Side-chain swaps in a nanobody against a Rhodoplanes elegans carrier domain-containing protein

The target was a carrier domain-containing protein from Rhodoplanes elegans.

Target sequence: MDGTVMSHLTTPMRILDQAQPATRQEQVMVHPKQTAADQVRAVLCSVVSYEPDEITDDRTLYSLHADELEVDEIAVRLEIEFGVRIGADAVSGDTTVAELIATVVGRLEAA

Starting nanobody, numbered sequentially along the chain: QVQLQESGGGLVQAGGSLRLSCAASGNISSIKYIGWYRQAPGKEREFVAAIIRSGITLYADSVKGRFTISRDNAKNTVYLQMNSLKPEDTAVYYCASDFREYWGQGTQVTVSS

A model of the two together, with the target as the first chain:
């Protein structure tokens, strides 16, 4: 009954965290709740040829082999997917995955 | 600075077609994409379609197969061909560019039963 479901995170736009103990929690992953980070990585996977576990926070978009056109596509898809303005200057090849996630989260919270 | 001007809206019967135009002017060489959004009364604006500088097109699921976005670079104009229109497509349609930095004034599309 206590706030194990993070009751202060009740909005439908919030992605709920899931604990992963070592037992049968992998079967709980049959119904994963996506974070904004997971959704950003999913967009990246749709544009670049890497698996989600290869798209780590410290990688730049250039290191994921996104060219200039793919960087533009990533930014457009994120803006559309999340319904936020990201801005033309907010995403470049030098942008890391962590920075991209932070940008999206920040824009969602400002909205 | 970029200016966007929509045109081509109107009243059409369900099953009919319209073509919307979005003419861009000003400093347009740096535009990364142009897209269409729509807003029905009492609802938030929703994404419809976009065309990126690379030529890639993106569509909302609700319009795939019925709407086609295209670009004429010589006229600096983006078109939204809307076929098989339904009453739920009734909305003010806006074009927007560069991560929604620039917006047009909107054009009304009304689809009657």
């Amino acid at each position: 009954m206590d706030g194990t479901v993070m009751s202060h995170l009740t909005t439908p736009m919030r992605i709920l965290d899931q604990a992963q103990p070592a037992t049968r929690q992998e079967q709980v992953m049959v119904h994963p709740k996506q974070t904004a980070a997971d959704q950003v990585r999913a967009v990246l996977c749709s544009v670049v040829s890497y698996e989600p576990d290869e798209i780590t926070d410290d990688r730049t978009l250039y290191s994921l082999h996104a060219d200039e056109l793919e960087v533009d596509e990533i930014a457009v898809r994120l803006e559309i997917e999340f319904g936020v303005r990201i801005g033309a200057d907010a995403v470049s090849g030098d942008t890391t995955v962590a920075e991209l996630i932070a940008t999206v989260v920040g824009r969602l919270e400002a909205a | 600075q970029v200016q966007l001007q929509e045109s081509g809206g109107g009243l059409v019967q369900a099953g009919g077609s319209l073509r919307l135009s979005c003419a861009a002017s000003g400093n347009i060489s740096s535009i990364k994409y142009i897209g269409w959004y729509r807003q029905a009364p009492g609802k938030e604006r929703e994404f419809v379609a976009a065309i990126i500088r690379s030529g890639i097109t993106l569509y909302a699921d609700s319009v795939k197969g019925r709407f086609t976005i295209s670009r004429d670079n010589a006229k600096n104009t983006v078109y939204l061909q809307m076929n098989s229109l339904k009453p739920e497509d009734t909305a003010v349609y806006y074009c927007a560019s560069d991560f929604r930095e620039y917006w047009g004034q909107g054009t009304q599309v009304t689809v009657s039963s």

All structures and binding effects described here were predicted by computation, and none was measured.

Step 1 combined K32→I in the binder's CDR1, I52→L in CDR2 and F99→L in CDR3. K32 had formed a salt bridge with target D72, I52 had rested against target E73 and V76, and F99 had covered target A75, V76, E79, G87 and A88. Predicted affinity was essentially unchanged, so the starting design remained the reference, the best design so far and the basis for the next swaps. I32 still touched D72 without the charge pairing, L52 kept the same partners, and L99 lost A75. Neither the salt bridge nor the ring seemed indispensable here, although gains and losses may have cancelled.

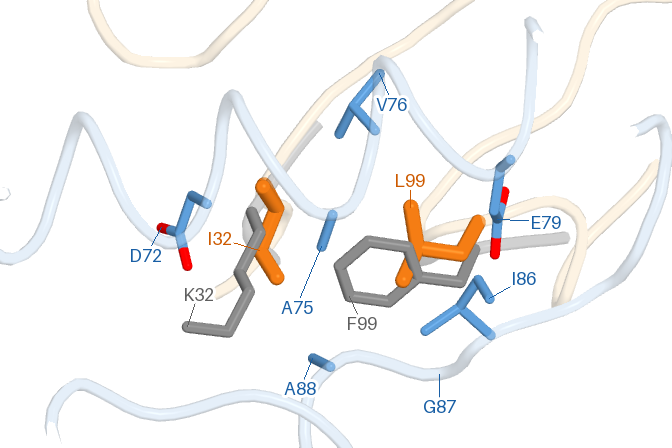
Binder swaps F99→L and K32→I, with old side chains in gray, new ones in orange and target residues, including D72, V76 and E79, in blue. Here and below, any dashes link polar atoms that lie close in one sampled model; the discussion ignores those that don't recur across predictions.

Step 2 made the single swap I52→M, replacing the branched side chain beside target E73 and V76. Predicted affinity stayed about level, and the reference was kept. The binder shifted on the target, with M52 touching E73 but no longer V76. Flexible, nonpolar methionine probably adapted to the site without adding anything useful.

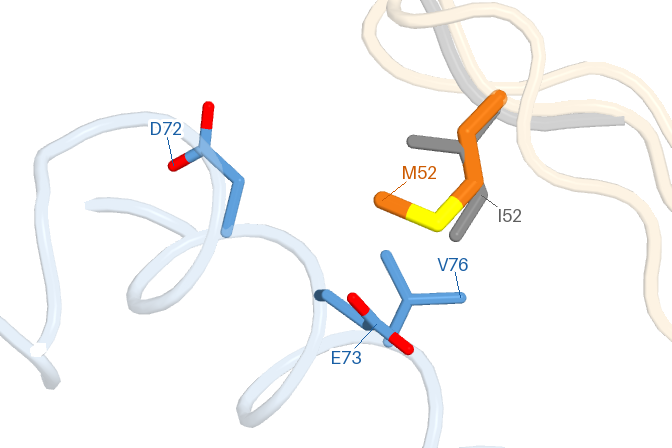
I52→M near target D72, E73 and V76, with the old binder superimposed on the new pose.

Step 3 introduced the aromatic swaps A50→Y, S54→Y and E101→W. In CDR2, A50 had only grazed target I80 and S54 target L69, while E101 in CDR3 had a salt bridge to target R85. Predicted affinity decreased. The variant could not be placed reliably, so its contacts were unknown. Crowding by the large rings was a plausible cause, but no single swap could be blamed.

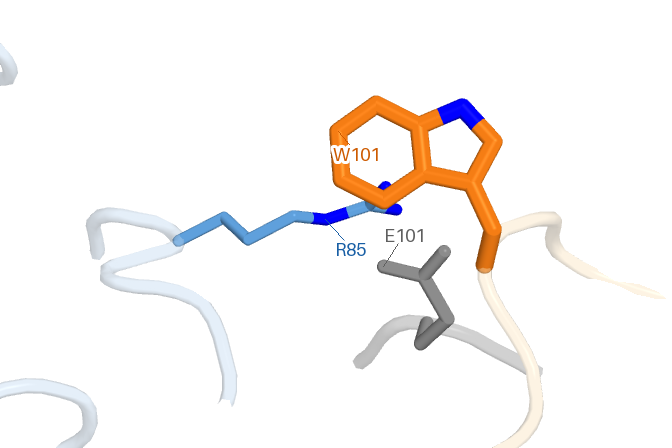
E101→W beside target R85, overlaid on the reference pose.

Step 4 tested Y33→F in CDR1, where the tyrosine had lain against target V76 and hydrogen-bonded to target E79. Predicted affinity decreased sharply, and no dependable binding pose emerged. Phenylalanine keeps the ring and lacks only the hydroxyl, which suggested that the bond to the E79 carboxylate helped hold the binder in place.

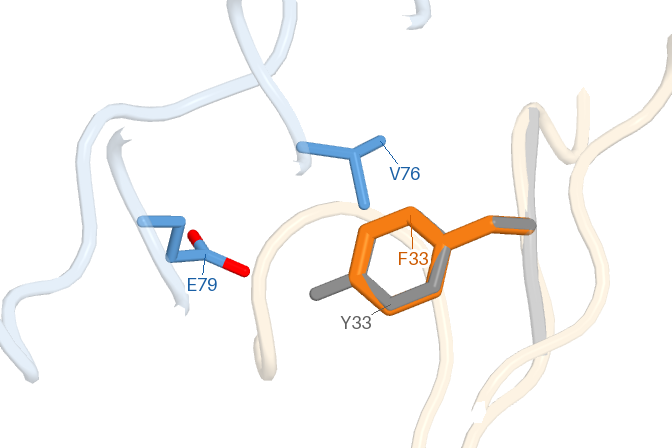
Y33→F with target V76 and E79, shown in the reference pose.

In step 5, K32→P replaced the lysine paired with target D72. The result was a large decrease in predicted affinity, with no well-defined complex. Isoleucine had been tolerated here in step 1, alongside other swaps, so the lost charge seemed an incomplete explanation. Proline restricts the backbone and may have distorted the loop carrying binder Y33.

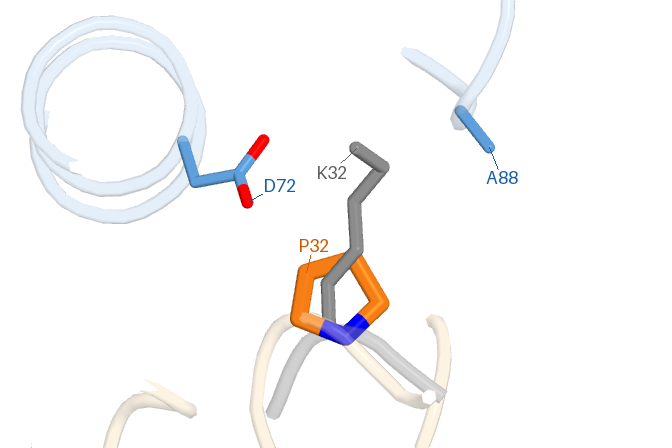
K32→P near target D72 and A88, superimposed on the reference pose.

Step 6 brought together K32→M, I52→N and F99→L. The lysine had paired with target D72, the isoleucine had met target E73 and V76, and the phenylalanine had lain between the target's helix and its loop at G87 and A88. Predicted affinity decreased greatly, leaving the binder's placement uncertain. Because F99→L also appeared in step 1, the difference pointed to binder positions 32 and 52. A polar asparagine against nonpolar V76 was a reasonable suspect, though it was not tested alone.

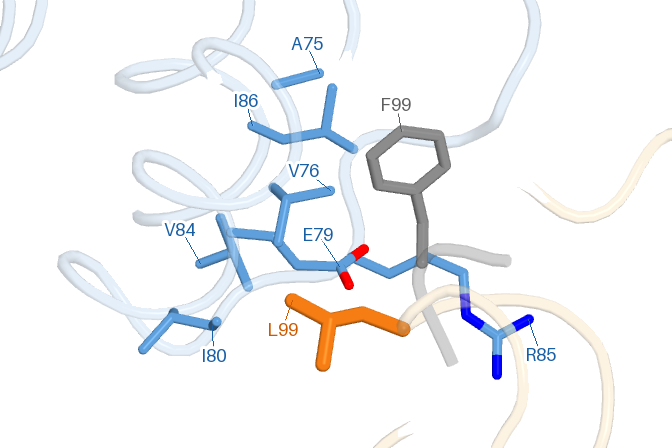
F99→L in the reference pose, among target residues including A75, V76, E79 and V84.

Step 7 applied Y33→V, I52→F and F99→M. All the original residues had touched target V76, and Y33 had also bonded to target E79. A steep decrease in predicted affinity followed, without a trustworthy pose. Valine cannot supply the tyrosine's hydrogen bond, which might have been enough, but the other swaps could also have disturbed the fit around V76.

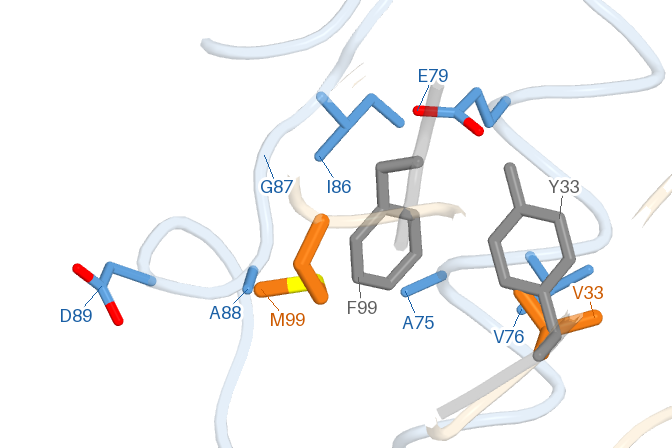
F99→M and Y33→V overlaid on the reference pose, with target residues including V76, E79, G87 and A88.

Step 8 comprised Y33→L, F99→Y and R100→L. Y33 and F99 had both engaged target V76 and E79, and R100 in CDR3 had hydrogen-bonded to the backbone of target G83. Predicted affinity decreased markedly, and the complex had no reliable arrangement. Leucine side chains could replace neither the bond to E79 nor the one to G83, which probably mattered. The effect of tyrosine at 99 could not be separated.

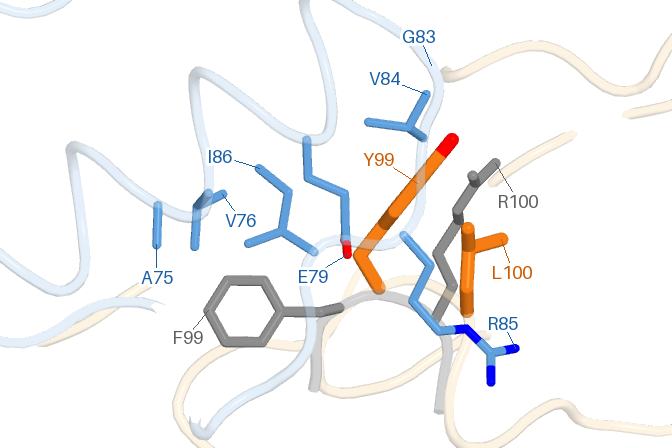
F99→Y and R100→L in the reference pose, near target residues including E79, G83, V84 and R85.

The swaps in step 9 were Y33→D, S54→K and L58→F. Y33 had bonded to target E79, S54 had brushed target L69, and L58 in CDR2 had leaned on target R77. Predicted affinity decreased by a wide margin, with no clear pose to inspect. Aspartate would remove the ring and bring a negative charge near E79, a likely penalty whatever the other swaps did.

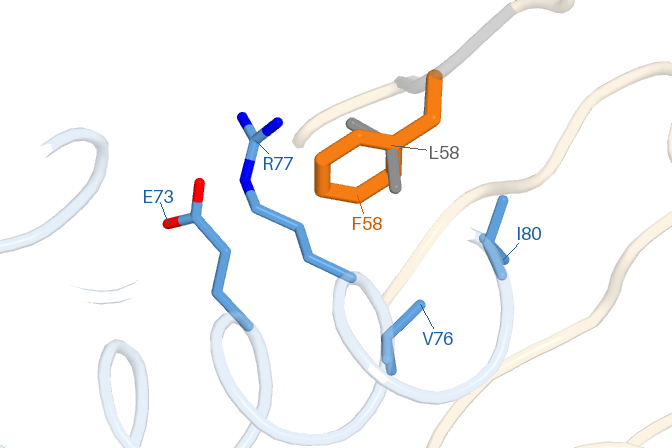
L58→F with target E73, V76, R77 and I80, superimposed on the reference pose.

Step 10 made only A50→G, removing a methyl group that had lightly touched target I80. Predicted affinity decreased sharply, and the binder could not be positioned with confidence. So slight a contact did not explain the result. Glycine may have loosened the strand leading into CDR2 or left a gap beneath neighboring side chains.

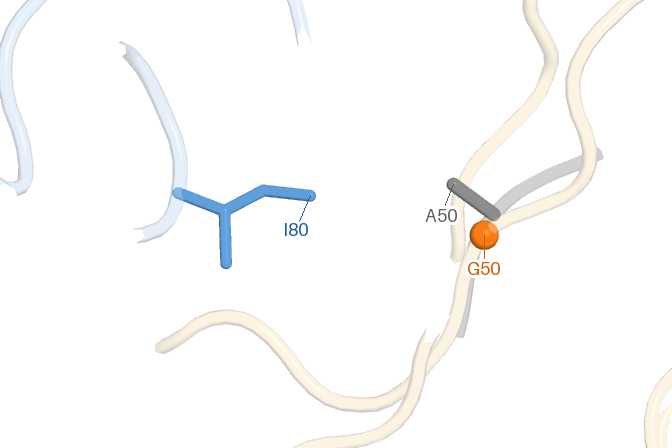
A50→G beside target I80.

Step 11 tried Y33→R at the tyrosine that met target V76 and E79. There was a large decrease in predicted affinity and no convincing pose. Arginine could in principle pair with E79, but a long, flexible cation was apparently no substitute for a ring that covers V76 and holds its hydrogen-bond donor in a fixed direction.

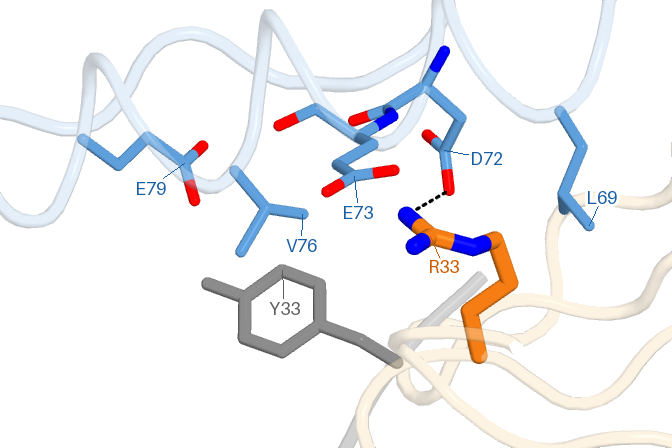
Y33→R with target L69, D72, E73, V76 and E79.

Step 12 joined I52→K, L58→G and E101→D. I52 had contacted target E73 and V76, L58 target R77, and E101 target R85. Predicted affinity decreased heavily, and the new contacts could not be established. Possible causes included a charge next to V76, the missing leucine side chain and a shorter reach toward R85.

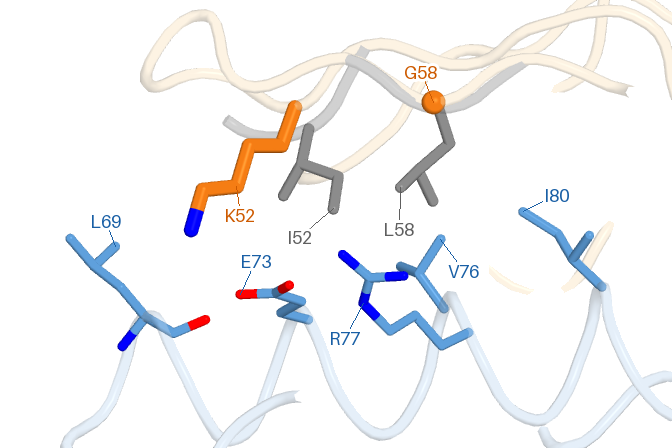
I52→K and L58→G in the reference pose, with target L69, E73, V76, R77 and I80.

In step 13, L58→R changed the leucine lying against target R77. Predicted affinity decreased greatly, and no secure pose was found. Placing one arginine against another could have introduced repulsion where there had been nonpolar contact.

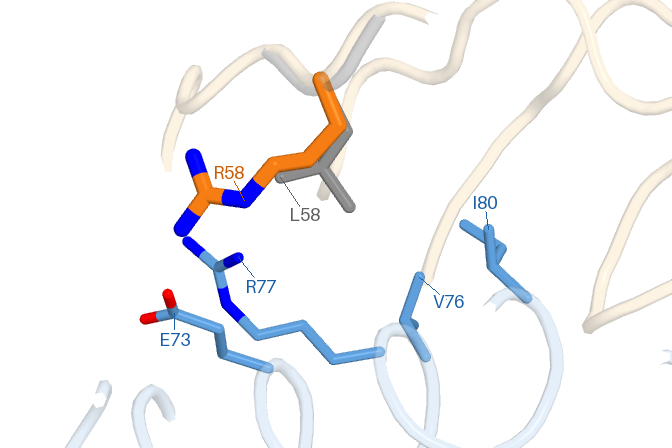
L58→R overlaid on the reference pose, near target E73, V76, R77 and I80.

Step 14 put a neutral amide at the same contact with target R77, through L58→N. This too gave a large decrease in predicted affinity and an unresolved pose. Repulsion therefore could not explain both single swaps. More likely, the position needed leucine's hydrocarbon surface against the aliphatic stem of R77.

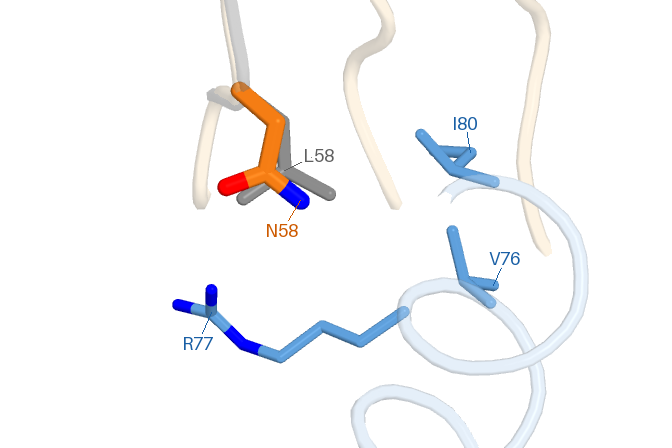
L58→N with target V76, R77 and I80, shown in the reference pose.

Step 15 tested I52→L by itself, at the contact with target E73 and V76. Predicted affinity increased, and this variant became the reference. L52 had the same partners, so the contacts alone did not explain the gain. Moving the branch point one carbon farther from the backbone may have improved the fit. In hindsight, the other swaps in step 1 had probably offset this benefit.

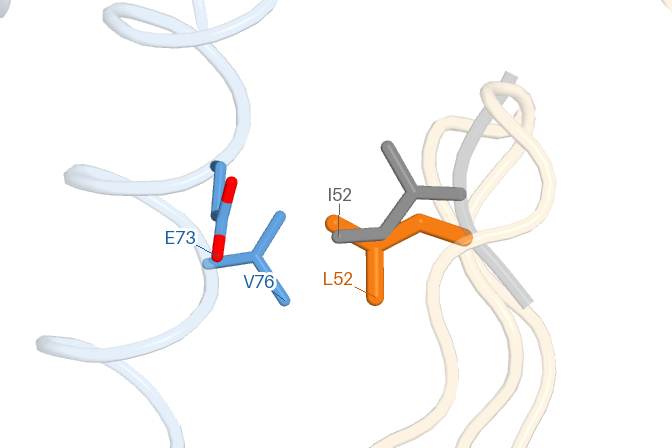
I52→L beside target E73 and V76.

Step 16 added Y33→F, A50→R and I56→Y to the L52 design. In that reference, Y33 lay on target V76, A50 just reached target I80, and I56 in CDR2 rested on target E73. Predicted affinity decreased steeply, with no credible placement. Y33→F had already been costly alone, so little could be concluded about the larger side chains at 50 and 56.

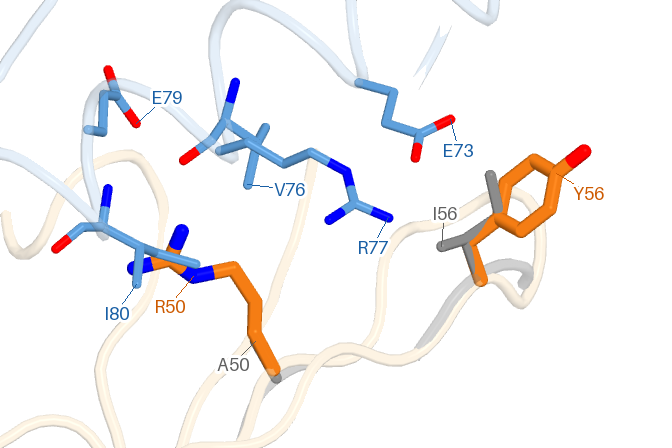
I56→Y and A50→R superimposed on the reference pose, with target E73, V76, R77, E79 and I80.

Step 17 combined K32→W, T57→V and E101→A. K32 and E101 had made salt bridges to target D72 and R85, respectively, while T57 in CDR2 had no persistent target contact. Predicted affinity increased greatly, and all three swaps were carried into the new reference. The binder settled into a shifted pose in which W32 hydrogen-bonded to target D72 and spread across D72, A75, V76, E79, G87 and A88. Neither V57 nor A101 held a steady contact.

The indole probably suited this site because it offers a broad nonpolar face together with an NH donor. It occupied much of the patch that binder F99 had covered in the starting design. That made W32 the likeliest contributor, although the other swaps may have helped the binder move.

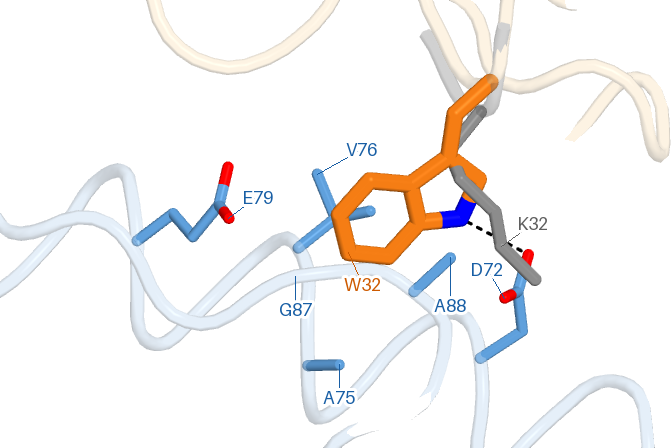
K32→W with target D72, A75, V76, E79, G87 and A88.

Step 18 made W32→N, replacing the ring that bonded to target D72 and reached from the target's helix to its loop. Predicted affinity decreased sharply. The pose moved again, N32 only skimmed target D72 and A88, and binder F99 lost its contact with target E79. Asparagine can also donate a hydrogen bond, so tryptophan's size and flat surface appeared to matter. This supported the importance of W32 in the reference without settling the roles of V57 and A101.

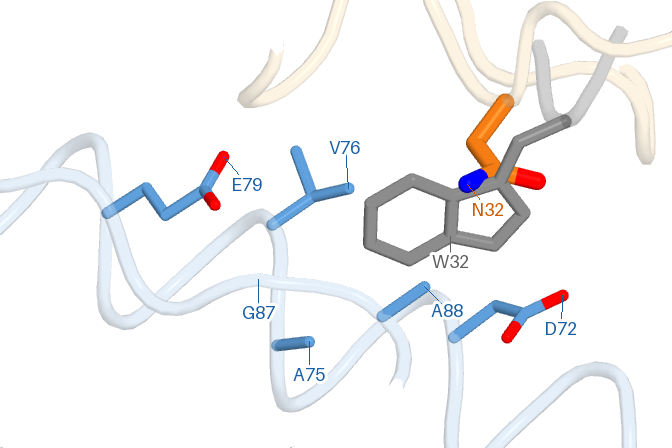
W32→N with target D72, A75, V76, E79, G87 and A88.

Step 19 tested L52→F where the leucine met target E73 and V76. A large decrease in predicted affinity resulted, and the variant had no reliable pose. With leucine favored and isoleucine and methionine tolerated earlier, the site seemed to accept a medium aliphatic side chain but to lack room for a rigid ring.

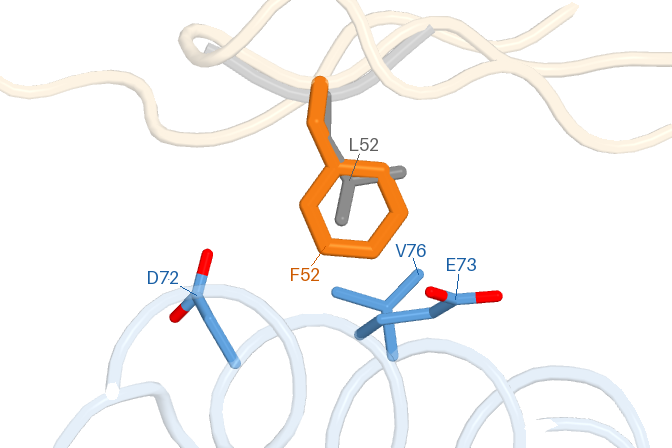
L52→F overlaid on the reference pose, near target D72, E73 and V76.

The best design overall came from step 17 and carried K32→W, I52→L, T57→V and E101→A. Its predicted affinity was far higher than that of the starting design, although confidence in its modelled interface was only moderate.

Final sequence: QVQLQESGGGLVQAGGSLRLSCAASGNISSIWYIGWYRQAPGKEREFVAAILRSGIVLYADSVKGRFTISRDNAKNTVYLQMNSLKPEDTAVYYCASDFRAYWGQGTQVTVSS

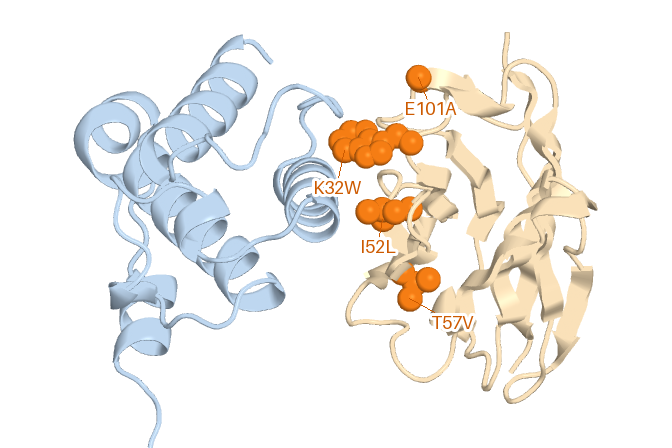
The whole final complex, with the target in pale blue, the binder in pale orange and side chains that differ from the start as orange spheres.

The predictions favored a binder that covered the target helix around V76 with aromatic and aliphatic side chains while donating hydrogen bonds to its acidic residues. In CDR1, that meant tryptophan at 32, bonded to target D72 and reaching the loop at G87 and A88, and tyrosine at 33, bonded to target E79. In CDR2, it meant leucine at 52 against target E73 and V76, leucine at 58 against target E73 and R77, and alanine retained at 50.

Other contacts in the final model were never tested by single swaps. Binder framework residue F47 met target I80, binder R53 formed a salt bridge with target D72, and binder I56 lay on target E73. Binder F99 had moved to cover target E79, G83, V84 and R85. The original salt bridges from binder positions 32 and 101 were dispensable in this arrangement.

The predictions disfavored replacing binder Y33, even with phenylalanine, and likewise proline or asparagine at 32, glycine at 50, phenylalanine at 52, and a charged or polar residue at 58. They favored closely fitted nonpolar side chains along the target helix, with hydrogen-bonding aromatic rings facing its D72 and E79.